The target was a DUF1643 domain-containing protein from Enterococcus.

Target sequence: MIEKKLEIVKTEIWRDSETRTHRYVFRREWESAKKDEKTGPLAVVITIRPSDIEPFTTDLTLFLIEQNIRKLGNYSGFLAVNLFSSTELTTASSYASKGTDENTMETLSTALSQKGVKTIIFAVGSVINSNTTAIEQTKTIYNLLNAKQKKMTKVLTDPNTGSWSHPLNPTCRKSWKLADIDPQLFEQLLPE

Starting antibody Fv, numbered sequentially along VH and VL: VH: EVQLVESGAEVKKPGSSVKVSCMASGGSLSDYLVSWVRQAPGQGLEWMGGIIELSGFTNYAQKFQGRVTITADASTSTVYMELSSLRSEDTAVYYCARDSLLFSSGGYYIALGVWGQGTTVTVSS VL: QSALTQPASLSGSPGQSITISCSGSSSDIGNYYDLSWYQQHPGKAPKLIIYDVSKRPSGVSDRLSGSKSGTTASLTISGLQAEDEADYYCSSELNSGYLVFGGGTKLTVL

The two are predicted to dock like this:
Amino acid sequence: MIEKKLEIVKTEIWRDSETRTHRYVFRREWESAKKDEKTGPLAVVITIRPSDIEPFTTDLTLFLIEQNIRKLGNYSGFLAVNLFSSTELTTASSYASKGTDENTMETLSTALSQKGVKTIIFAVGSVINSNTTAIEQTKTIYNLLNAKQKKMTKVLTDPNTGSWSHPLNPTCRKSWKLADIDPQLFEQLLPE
Amino acid sequence: EVQLVESGAEVKKPGSSVKVSCMASGGSLSDYLVSWVRQAPGQGLEWMGGIIELSGFTNYAQKFQGRVTITADASTSTVYMELSSLRSEDTAVYYCARDSLLFSSGGYYIALGVWGQGTTVTVSS
Amino acid sequence: QSALTQPASLSGSPGQSITISCSGSSSDIGNYYDLSWYQQHPGKAPKLIIYDVSKRPSGVSDRLSGSKSGTTASLTISGLQAEDEADYYCSSELNSGYLVFGGGTKLTVL
Repeated sequence: MIEKKLEIVKTEIWRDSETRTHRYVFRREWESAKKDEKTGPLAVVITIRPSDIEPFTTDLTLFLIEQNIRKLGNYSGFLAVNLFSSTELTTASSYASKGTDENTMETLSTALSQKGVKTIIFAVGSVINSNTTAIEQTKTIYNLLNAKQKKMTKVLTDPNTGSWSHPLNPTCRKSWKLADIDPQLFEQLLPE
Repeated sequence: EVQLVESGAEVKKPGSSVKVSCMASGGSLSDYLVSWVRQAPGQGLEWMGGIIELSGFTNYAQKFQGRVTITADASTSTVYMELSSLRSEDTAVYYCARDSLLFSSGGYYIALGVWGQGTTVTVSS
Repeated sequence: QSALTQPASLSGSPGQSITISCSGSSSDIGNYYDLSWYQQHPGKAPKLIIYDVSKRPSGVSDRLSGSKSGTTASLTISGLQAEDEADYYCSSELNSGYLVFGGGTKLTVL
């Protein structure tokens, strides 16, 4: 016996039109099983940096985000956003000088406020323990959130250690474990 | 097509350390798990650990925990493995290998599709 | 001591089919969900020949096939040729993020 299923998927990319060296948002939605046409619920997933600016090309990180958001089962789409929007970063030392542009924080704020957003997931990995620029950017983004948005926050964690994790990490590729963010942790993350 | 080239053979004394490099050409290592796998003479393959430079992820086999350190330099597309407190039983060929990025498998599982040529490390007094 | 158990050696004649098994060894590590197989000729690096239990990378002969039943995976080589004489290793993830190799199987073609 053969079963056929149809799915309609909408994909939207927000990028810098002048240089095309920044990707701010990758948004993907799959059609609700019901004809109810309501937007959401959506997850915003914050990662480190994009790898490609081509409008509809899926890299491994975006692939893993989609697969795991679908497995959680409570969402009809996601928005992938980043600490740094530049597609041209080759080392962590360039984050401060070239990681963001004048549109990065505005587009992040707009993405976080999109209709239907239910959850905001920090999936930035362990670089926040060692990279001062990444720590500062993570704090800046968290402090942009209003009280309602802060109640929506989760962190992707390593199931074995509880450490902050990233979609590419092997311990998180198969399934996601989300935890509440302890606000006191941001106050304890001081650059040396 | 990505190729991995490892540093040359090494002869070391017991108690010293060795640092082996693995450089990619034709592609990036930043977004991929890069593993180190060793093979003692006449023995099987033994996974030592791996790194993803982008995310800061590292993981080490329990047998090597405390003696092995894996690092990366994205600007040169190079990954390093350092093994300290060398013993005669650490004599082996040391391979670096990169995950194949096989979307058809869902991207969930490690499959090492690109391998370096191997670096022979000999530990003798 | 390996979490994945393989026979140490197998032999076959040209033209025959042979199957190499790979089994989980305990309840702590019996959750092998994606098994890979590697072929290694003497003096060479391992080569990935099977991933995701049964899929072949580009350039790998369709004489090589993989399957799984329960905690046991199998690599089958049909129509044995001299070039198939090599060591074969299964590999899987233990507890997510830890890669494990089987002990290896030396295949001799007589």

All structures and binding effects here were computed, and none was tested experimentally.

## Candidate 1

VH tyrosine 109 to leucine and VL glutamate 93 to aspartate altered residues that rested on target Lys174 and grazed target Pro170, respectively. The score was essentially unchanged, so the start remained the working design. Neither replacement held a steady contact, suggesting that the originals contributed little.

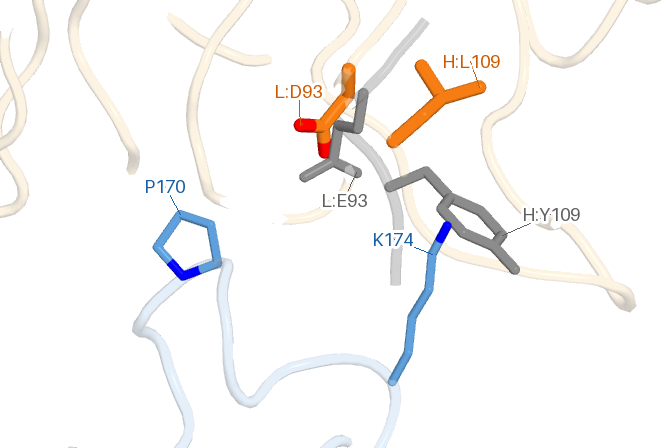
VH tyrosine 109 to leucine and VL glutamate 93 to aspartate (old gray, new orange), with target Pro170 and Lys174 (blue). Each close-up shows one of several predicted models, with close polar atoms joined by dashes; only those that persist from model to model count as bonds in the text.

## Candidate 2

VH aspartate 31 to glutamate came with VH glycine 56 to aspartate. VH Asp31 had brushed target Leu168, and the glycine backbone had hydrogen-bonded to target Ser126. Expected to be a stronger binder, this became the working design.

The pose shifted. VH Glu31 hydrogen-bonded to target Ser51, Thr61 and the Leu60 and Thr61 backbone, while VH Asp56 added packing against target Val127. VH Glu53 also gained a salt bridge to target Arg49. The extra methylene probably brought the carboxylate of VH Glu31 within reach of its partners, despite the like charge of nearby target Asp59.

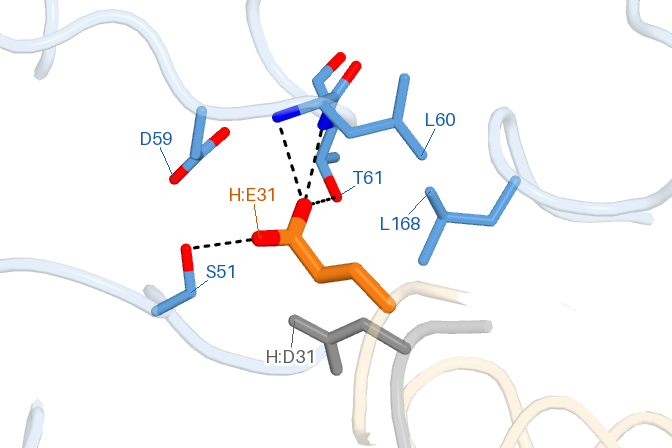
VH aspartate 31 to glutamate, with target Ser51, Asp59, Leu60 and Thr61.

## Candidate 3

The mutations were VH phenylalanine 57 to tyrosine, VH phenylalanine 103 to leucine, VL aspartate 34 to glutamine and VL serine 96 to glycine. On the target, the first ring had touched Asn169 and Pro170 and the second Phe63, while the aspartate paired with Lys174 and the serine grazed Asn160 and Thr171. The candidate was far inferior by the score. It could not be placed reliably, so contacts offered no explanation.

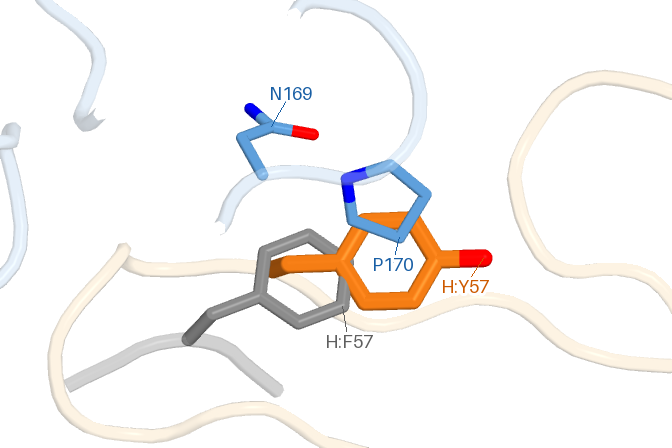
VH phenylalanine 57 to tyrosine, with target Asn169 and Pro170.

## Candidate 4

VH glutamate 31 to tyrosine, at the hydrogen bonds around target Thr61, joined VH phenylalanine 57 to histidine, VH phenylalanine 103 to tyrosine and VL serine 96 to histidine, beside target Pro170, Phe63 and Asn160, respectively. A much weaker binder was expected. Both phenylalanine replacements kept their partners, but VH Tyr31 packed without the glutamate's hydrogen bonds, a plausible source of the loss.

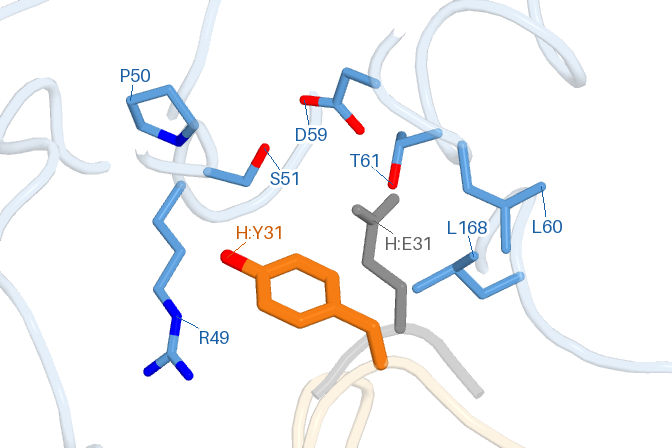
VH glutamate 31 to tyrosine, with target Ser51, Thr61 and Leu168.

## Candidate 5

Reverting VH glutamate 31 to aspartate shortened the partner of target Ser51 and Thr61. With it came VH phenylalanine 103 to leucine at target Phe63, VH isoleucine 110 to leucine at target Pro170 and Arg173, and VL asparagine 95 to histidine at target Asn160. By the score, this was inferior. VH Asp31 touched only target Leu168, apparently falling short of the polar site, although the lost Phe63 and Arg173 packing may also have mattered.

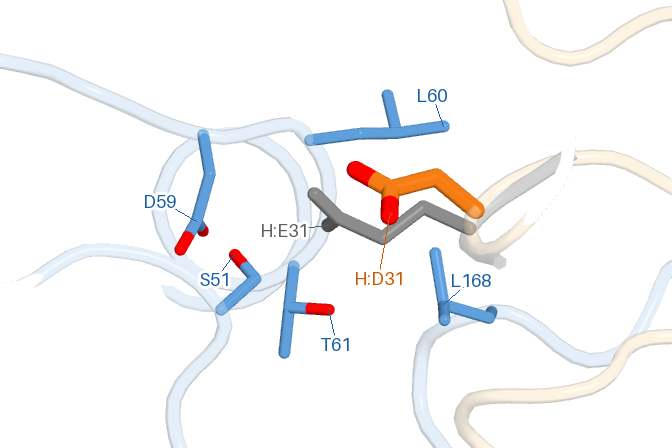
VH glutamate 31 to aspartate, with target Ser51, Thr61 and Leu168.

## Candidate 6

VH leucine 101 to tyrosine changed a contact with target Leu60, and VH isoleucine 110 to valine changed packing on target Pro170 and Arg173. Predicted binding stayed about level, and neither was kept. VH Tyr101 reached target Leu64 and Arg173 and added hydrogen bonds, but the valine nearly lost contact, so gains and losses may have cancelled.

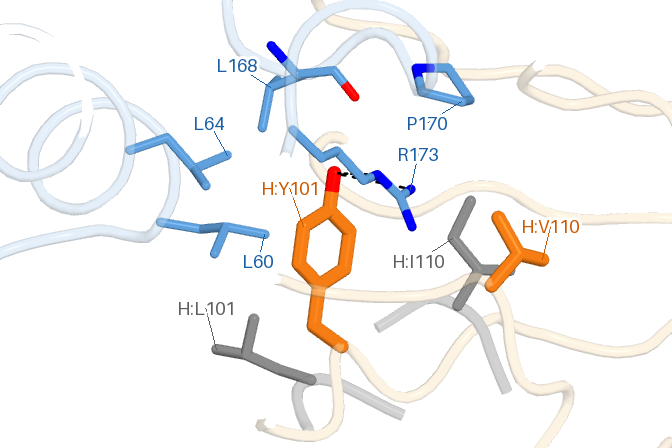
VH leucine 101 to tyrosine and isoleucine 110 to valine, with target Leu60, Leu64, Pro170 and Arg173.

## Candidate 7

VH took serine 30 to asparagine, glutamate 53 to proline, phenylalanine 57 to serine and tyrosine 108 to phenylalanine. The original serine had no steady partner, while the others had engaged target Arg49, Pro170 and Arg173, respectively, among other residues. The result was expected to bind much more weakly. The Arg49 salt bridge and the ring contacts with Pro170 and Arg173 disappeared, and any of these losses could have contributed.

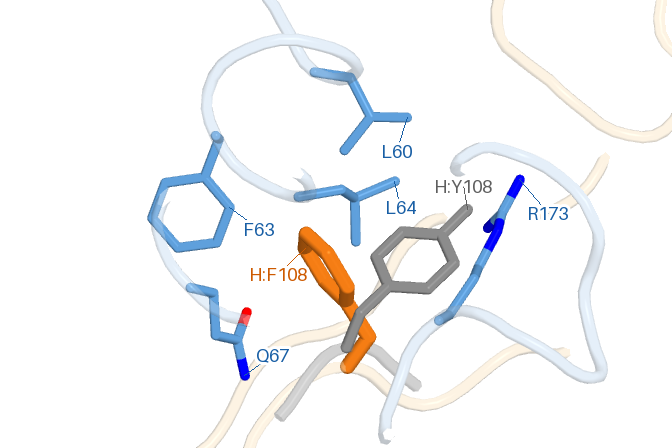
VH tyrosine 108 to phenylalanine, with target Leu60, Phe63, Leu64 and Arg173.

## Candidate 8

VH aspartate 56 to proline and phenylalanine 57 to serine altered contacts around target Ser126 and Pro170. VL aspartate 34 to glutamate and asparagine 95 to serine altered the partners of target Lys174 and Asn160. This scored as inferior to the working design. Most contacts survived, but VH Ser57 only skimmed target Asn169, suggesting that the ring over Pro170 was missed.

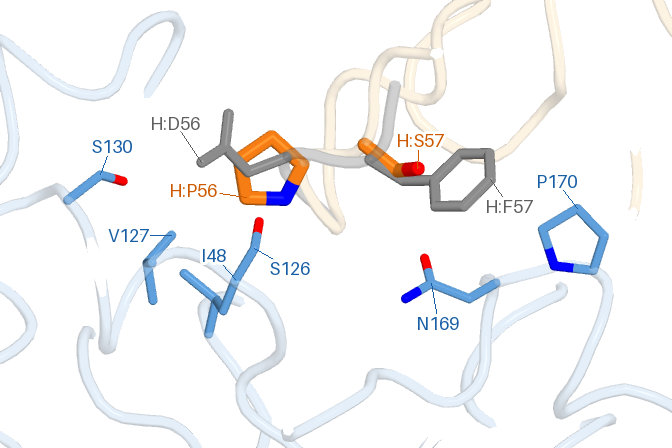
VH aspartate 56 to proline and phenylalanine 57 to serine, with target Ser126, Val127, Asn169 and Pro170.

## Candidate 9

VH phenylalanine 57 to tyrosine, over target Asn169 and Pro170, was paired with VH leucine 101 to phenylalanine, against target Leu60. The pair was superior by the score and was carried forward. VH Tyr57 kept the same partners, while VH Phe101 extended to target Phe63, Leu64 and Arg173. The broader side chain probably covered this largely hydrophobic patch better, though neither mutation was tried alone.

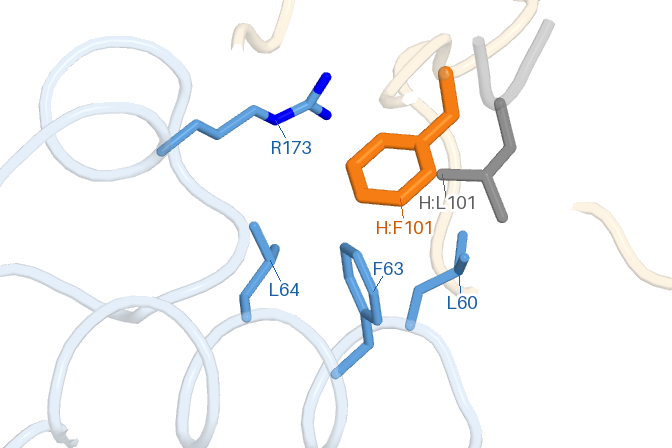
VH leucine 101 to phenylalanine, with target Leu60, Phe63, Leu64 and Arg173.

## Candidate 10

VH serine 55 to alanine changed a residue that touched target His166 and Leu168 and hydrogen-bonded to Asn169. VL asparagine 95 to arginine changed one that by then only grazed target Asn160. VH leucine 102 to phenylalanine and VL isoleucine 29 to valine involved no steady contacts. A stronger binder was expected, and all four entered the working design.

VH Ala55 kept the packing without the hydrogen bond. VL Arg95 lay against target Asn160 and bonded to it through its backbone, while VH Tyr108 gained hydrogen bonds to target Lys71, Arg173 and Lys174. These gains may have outweighed the lost bond.

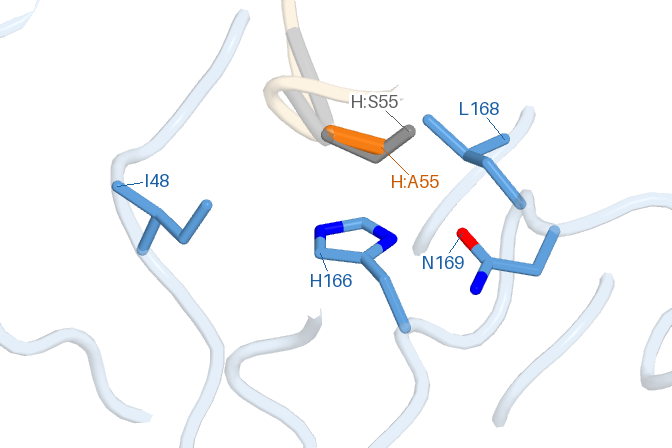
VH serine 55 to alanine, with target His166, Leu168 and Asn169.

## Candidate 11

VL glutamate 93 to aspartate and arginine 95 to isoleucine replaced residues that skimmed target Pro170 and Thr171 and held target Asn160, respectively. The score hardly moved, and the working design stood. VL Ile95 retained the backbone hydrogen bond, which presumably needed no particular side chain.

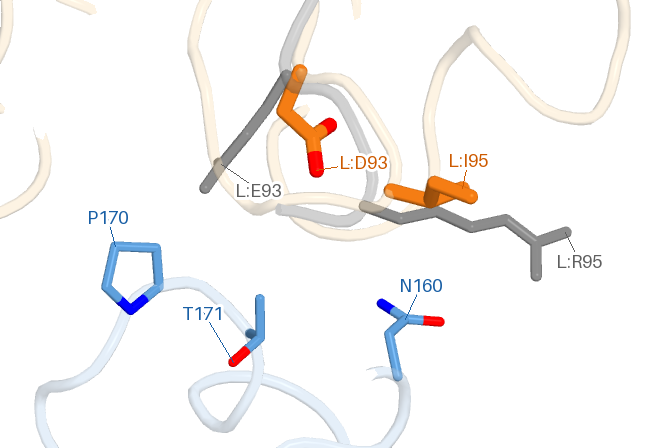
VL arginine 95 to isoleucine and glutamate 93 to aspartate, with target Asn160, Pro170 and Thr171.

## Candidate 12

VH leucine 54 to phenylalanine changed a residue nestled against target Arg49, Ser51 and Leu168, and VH phenylalanine 101 to alanine one on target Leu60 and Arg173. They accompanied VL valine 29 to isoleucine, out of contact, and VL tyrosine 33 to aspartate, near target Lys174. This was far inferior by the score. The antibody adopted another pose, with VH Phe54 on target Arg173 and Lys174. Added bulk, the missing ring or the new charge could have prompted the move.

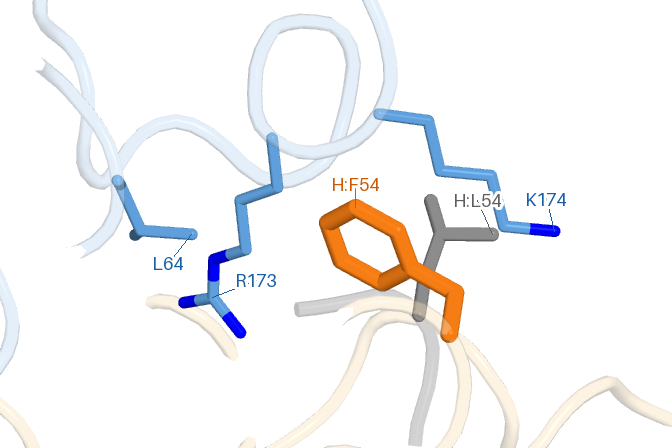
VH leucine 54 to phenylalanine, with target Arg173 and Lys174 and the old binder overlaid on the new pose.

## Candidate 13

VH isoleucine 52 to valine, on target Leu168 and Pro170, joined VH phenylalanine 103 to isoleucine, on target Phe63. VL tyrosine 32 to phenylalanine and tyrosine 33 to aspartate changed marginal contacts near target Lys174. Binding was expected to be similar, and none was retained. The smaller VH side chains still reached target Leu168 and Phe63, which apparently sufficed.

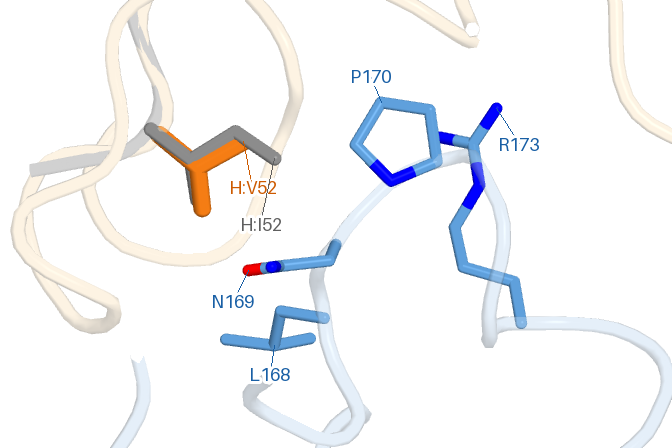
VH isoleucine 52 to valine, with target Leu168 and Pro170.

## Candidate 14

VH received alanine 55 to leucine, tyrosine 57 to phenylalanine, phenylalanine 101 to threonine and tyrosine 108 to valine. The first three had sat on target His166, Pro170 and Leu60, respectively, while the last spanned target Phe63, Lys71, Arg173 and Lys174. The expectation was a much weaker binder. VH Val108 made none of the tyrosine's hydrogen bonds, and VH Thr101 and Phe57 made only glancing contact. Losing two large rings was a likely contributor.

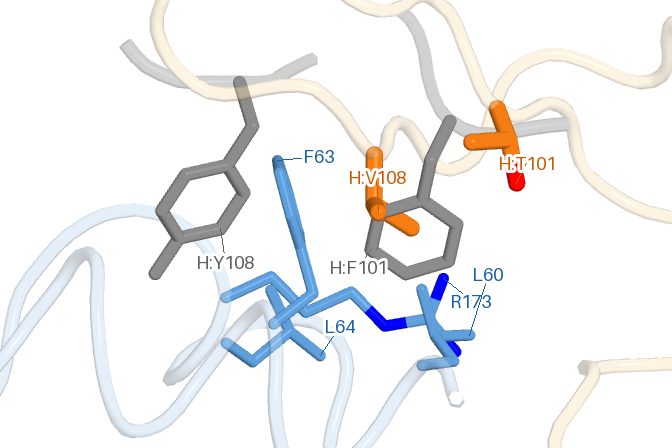
VH tyrosine 108 to valine and phenylalanine 101 to threonine, with target Leu60, Phe63, Leu64 and Arg173 and the old binder overlaid on the new pose.

## Candidate 15

VH leucine 54 to tyrosine, at target Arg49, Ser51 and Leu168, came with VL arginine 95 to glutamine, at target Asn160. By the score, the pair was greatly inferior. The pose changed, taking VH Tyr54 to target Lys174. Together with candidate 12, this suggested that a ring fitted poorly in the leucine's place.

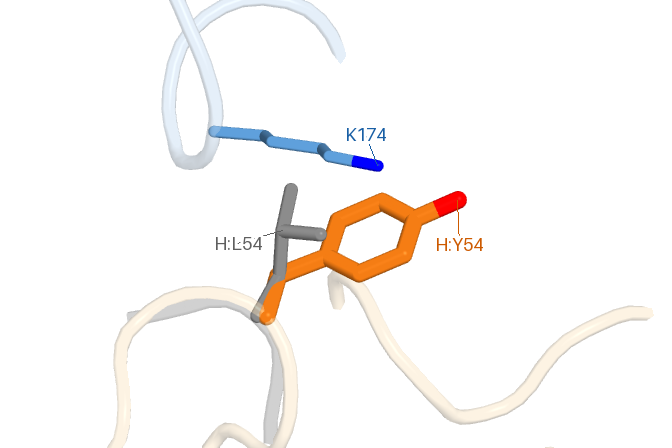
VH leucine 54 to tyrosine, with target Lys174 and the old binder overlaid on the new pose.

## Candidate 16

VH glutamate 31 to tyrosine and leucine 54 to glycine replaced residues that both touched target Ser51 and Leu168. Much weaker binding was predicted. In a shifted pose, VH Tyr31 moved to target Lys71, Arg173 and Lys174, and VH Gly54 had no steady partner. Removing neighboring polar and hydrophobic anchors probably released that side of the interface.

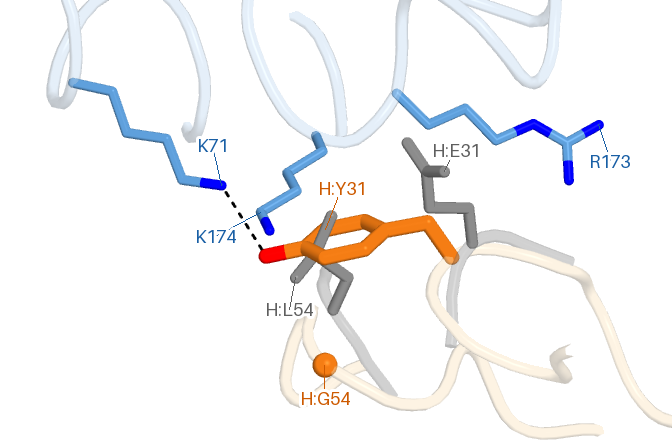
VH glutamate 31 to tyrosine and leucine 54 to glycine, with target Lys71, Arg173 and Lys174 and the old binder overlaid on the new pose.

## What the predictions favored

Candidate 10 was the best overall and was expected to be a far stronger binder than the start. It carried VH Glu31, Ala55, Asp56, Tyr57, Phe101 and Phe102, plus VL Val29 and Arg95.

Final sequence: VH: EVQLVESGAEVKKPGSSVKVSCMASGGSLSEYLVSWVRQAPGQGLEWMGGIIELADYTNYAQKFQGRVTITADASTSTVYMELSSLRSEDTAVYYCARDSFFFSSGGYYIALGVWGQGTTVTVSS VL: QSALTQPASLSGSPGQSITISCSGSSSDVGNYYDLSWYQQHPGKAPKLIIYDVSKRPSGVSDRLSGSKSGTTASLTISGLQAEDEADYYCSSELRSGYLVFGGGTKLTVL

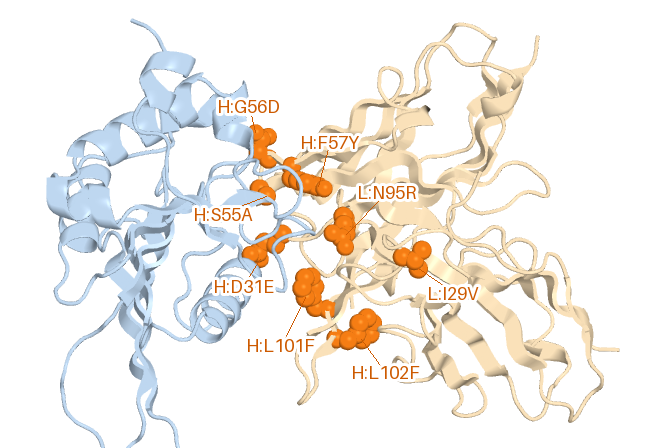
The final complex, with the target pale blue, the binder pale orange and mutated side chains as orange spheres.

The predictions favored an interface carried mainly by VH. One side called for glutamate at VH 31 to reach target Ser51 and Thr61, an acid at VH 53 for target Arg49, and leucine at VH 54 against target Leu168. Elsewhere, rings suited VH 57 over target Pro170 and VH 101 by target Leu60, while VH Tyr108 combined packing with hydrogen bonds and VH Asp99 paired with target Arg173. VH 52, VH 103 and VL 95 appeared more tolerant.

Because mutations came in groups, individual preferences remained inferences. The predictions argued against aspartate or tyrosine at VH 31, rings or glycine at VH 54, and small side chains at VH 57, 101 or 108.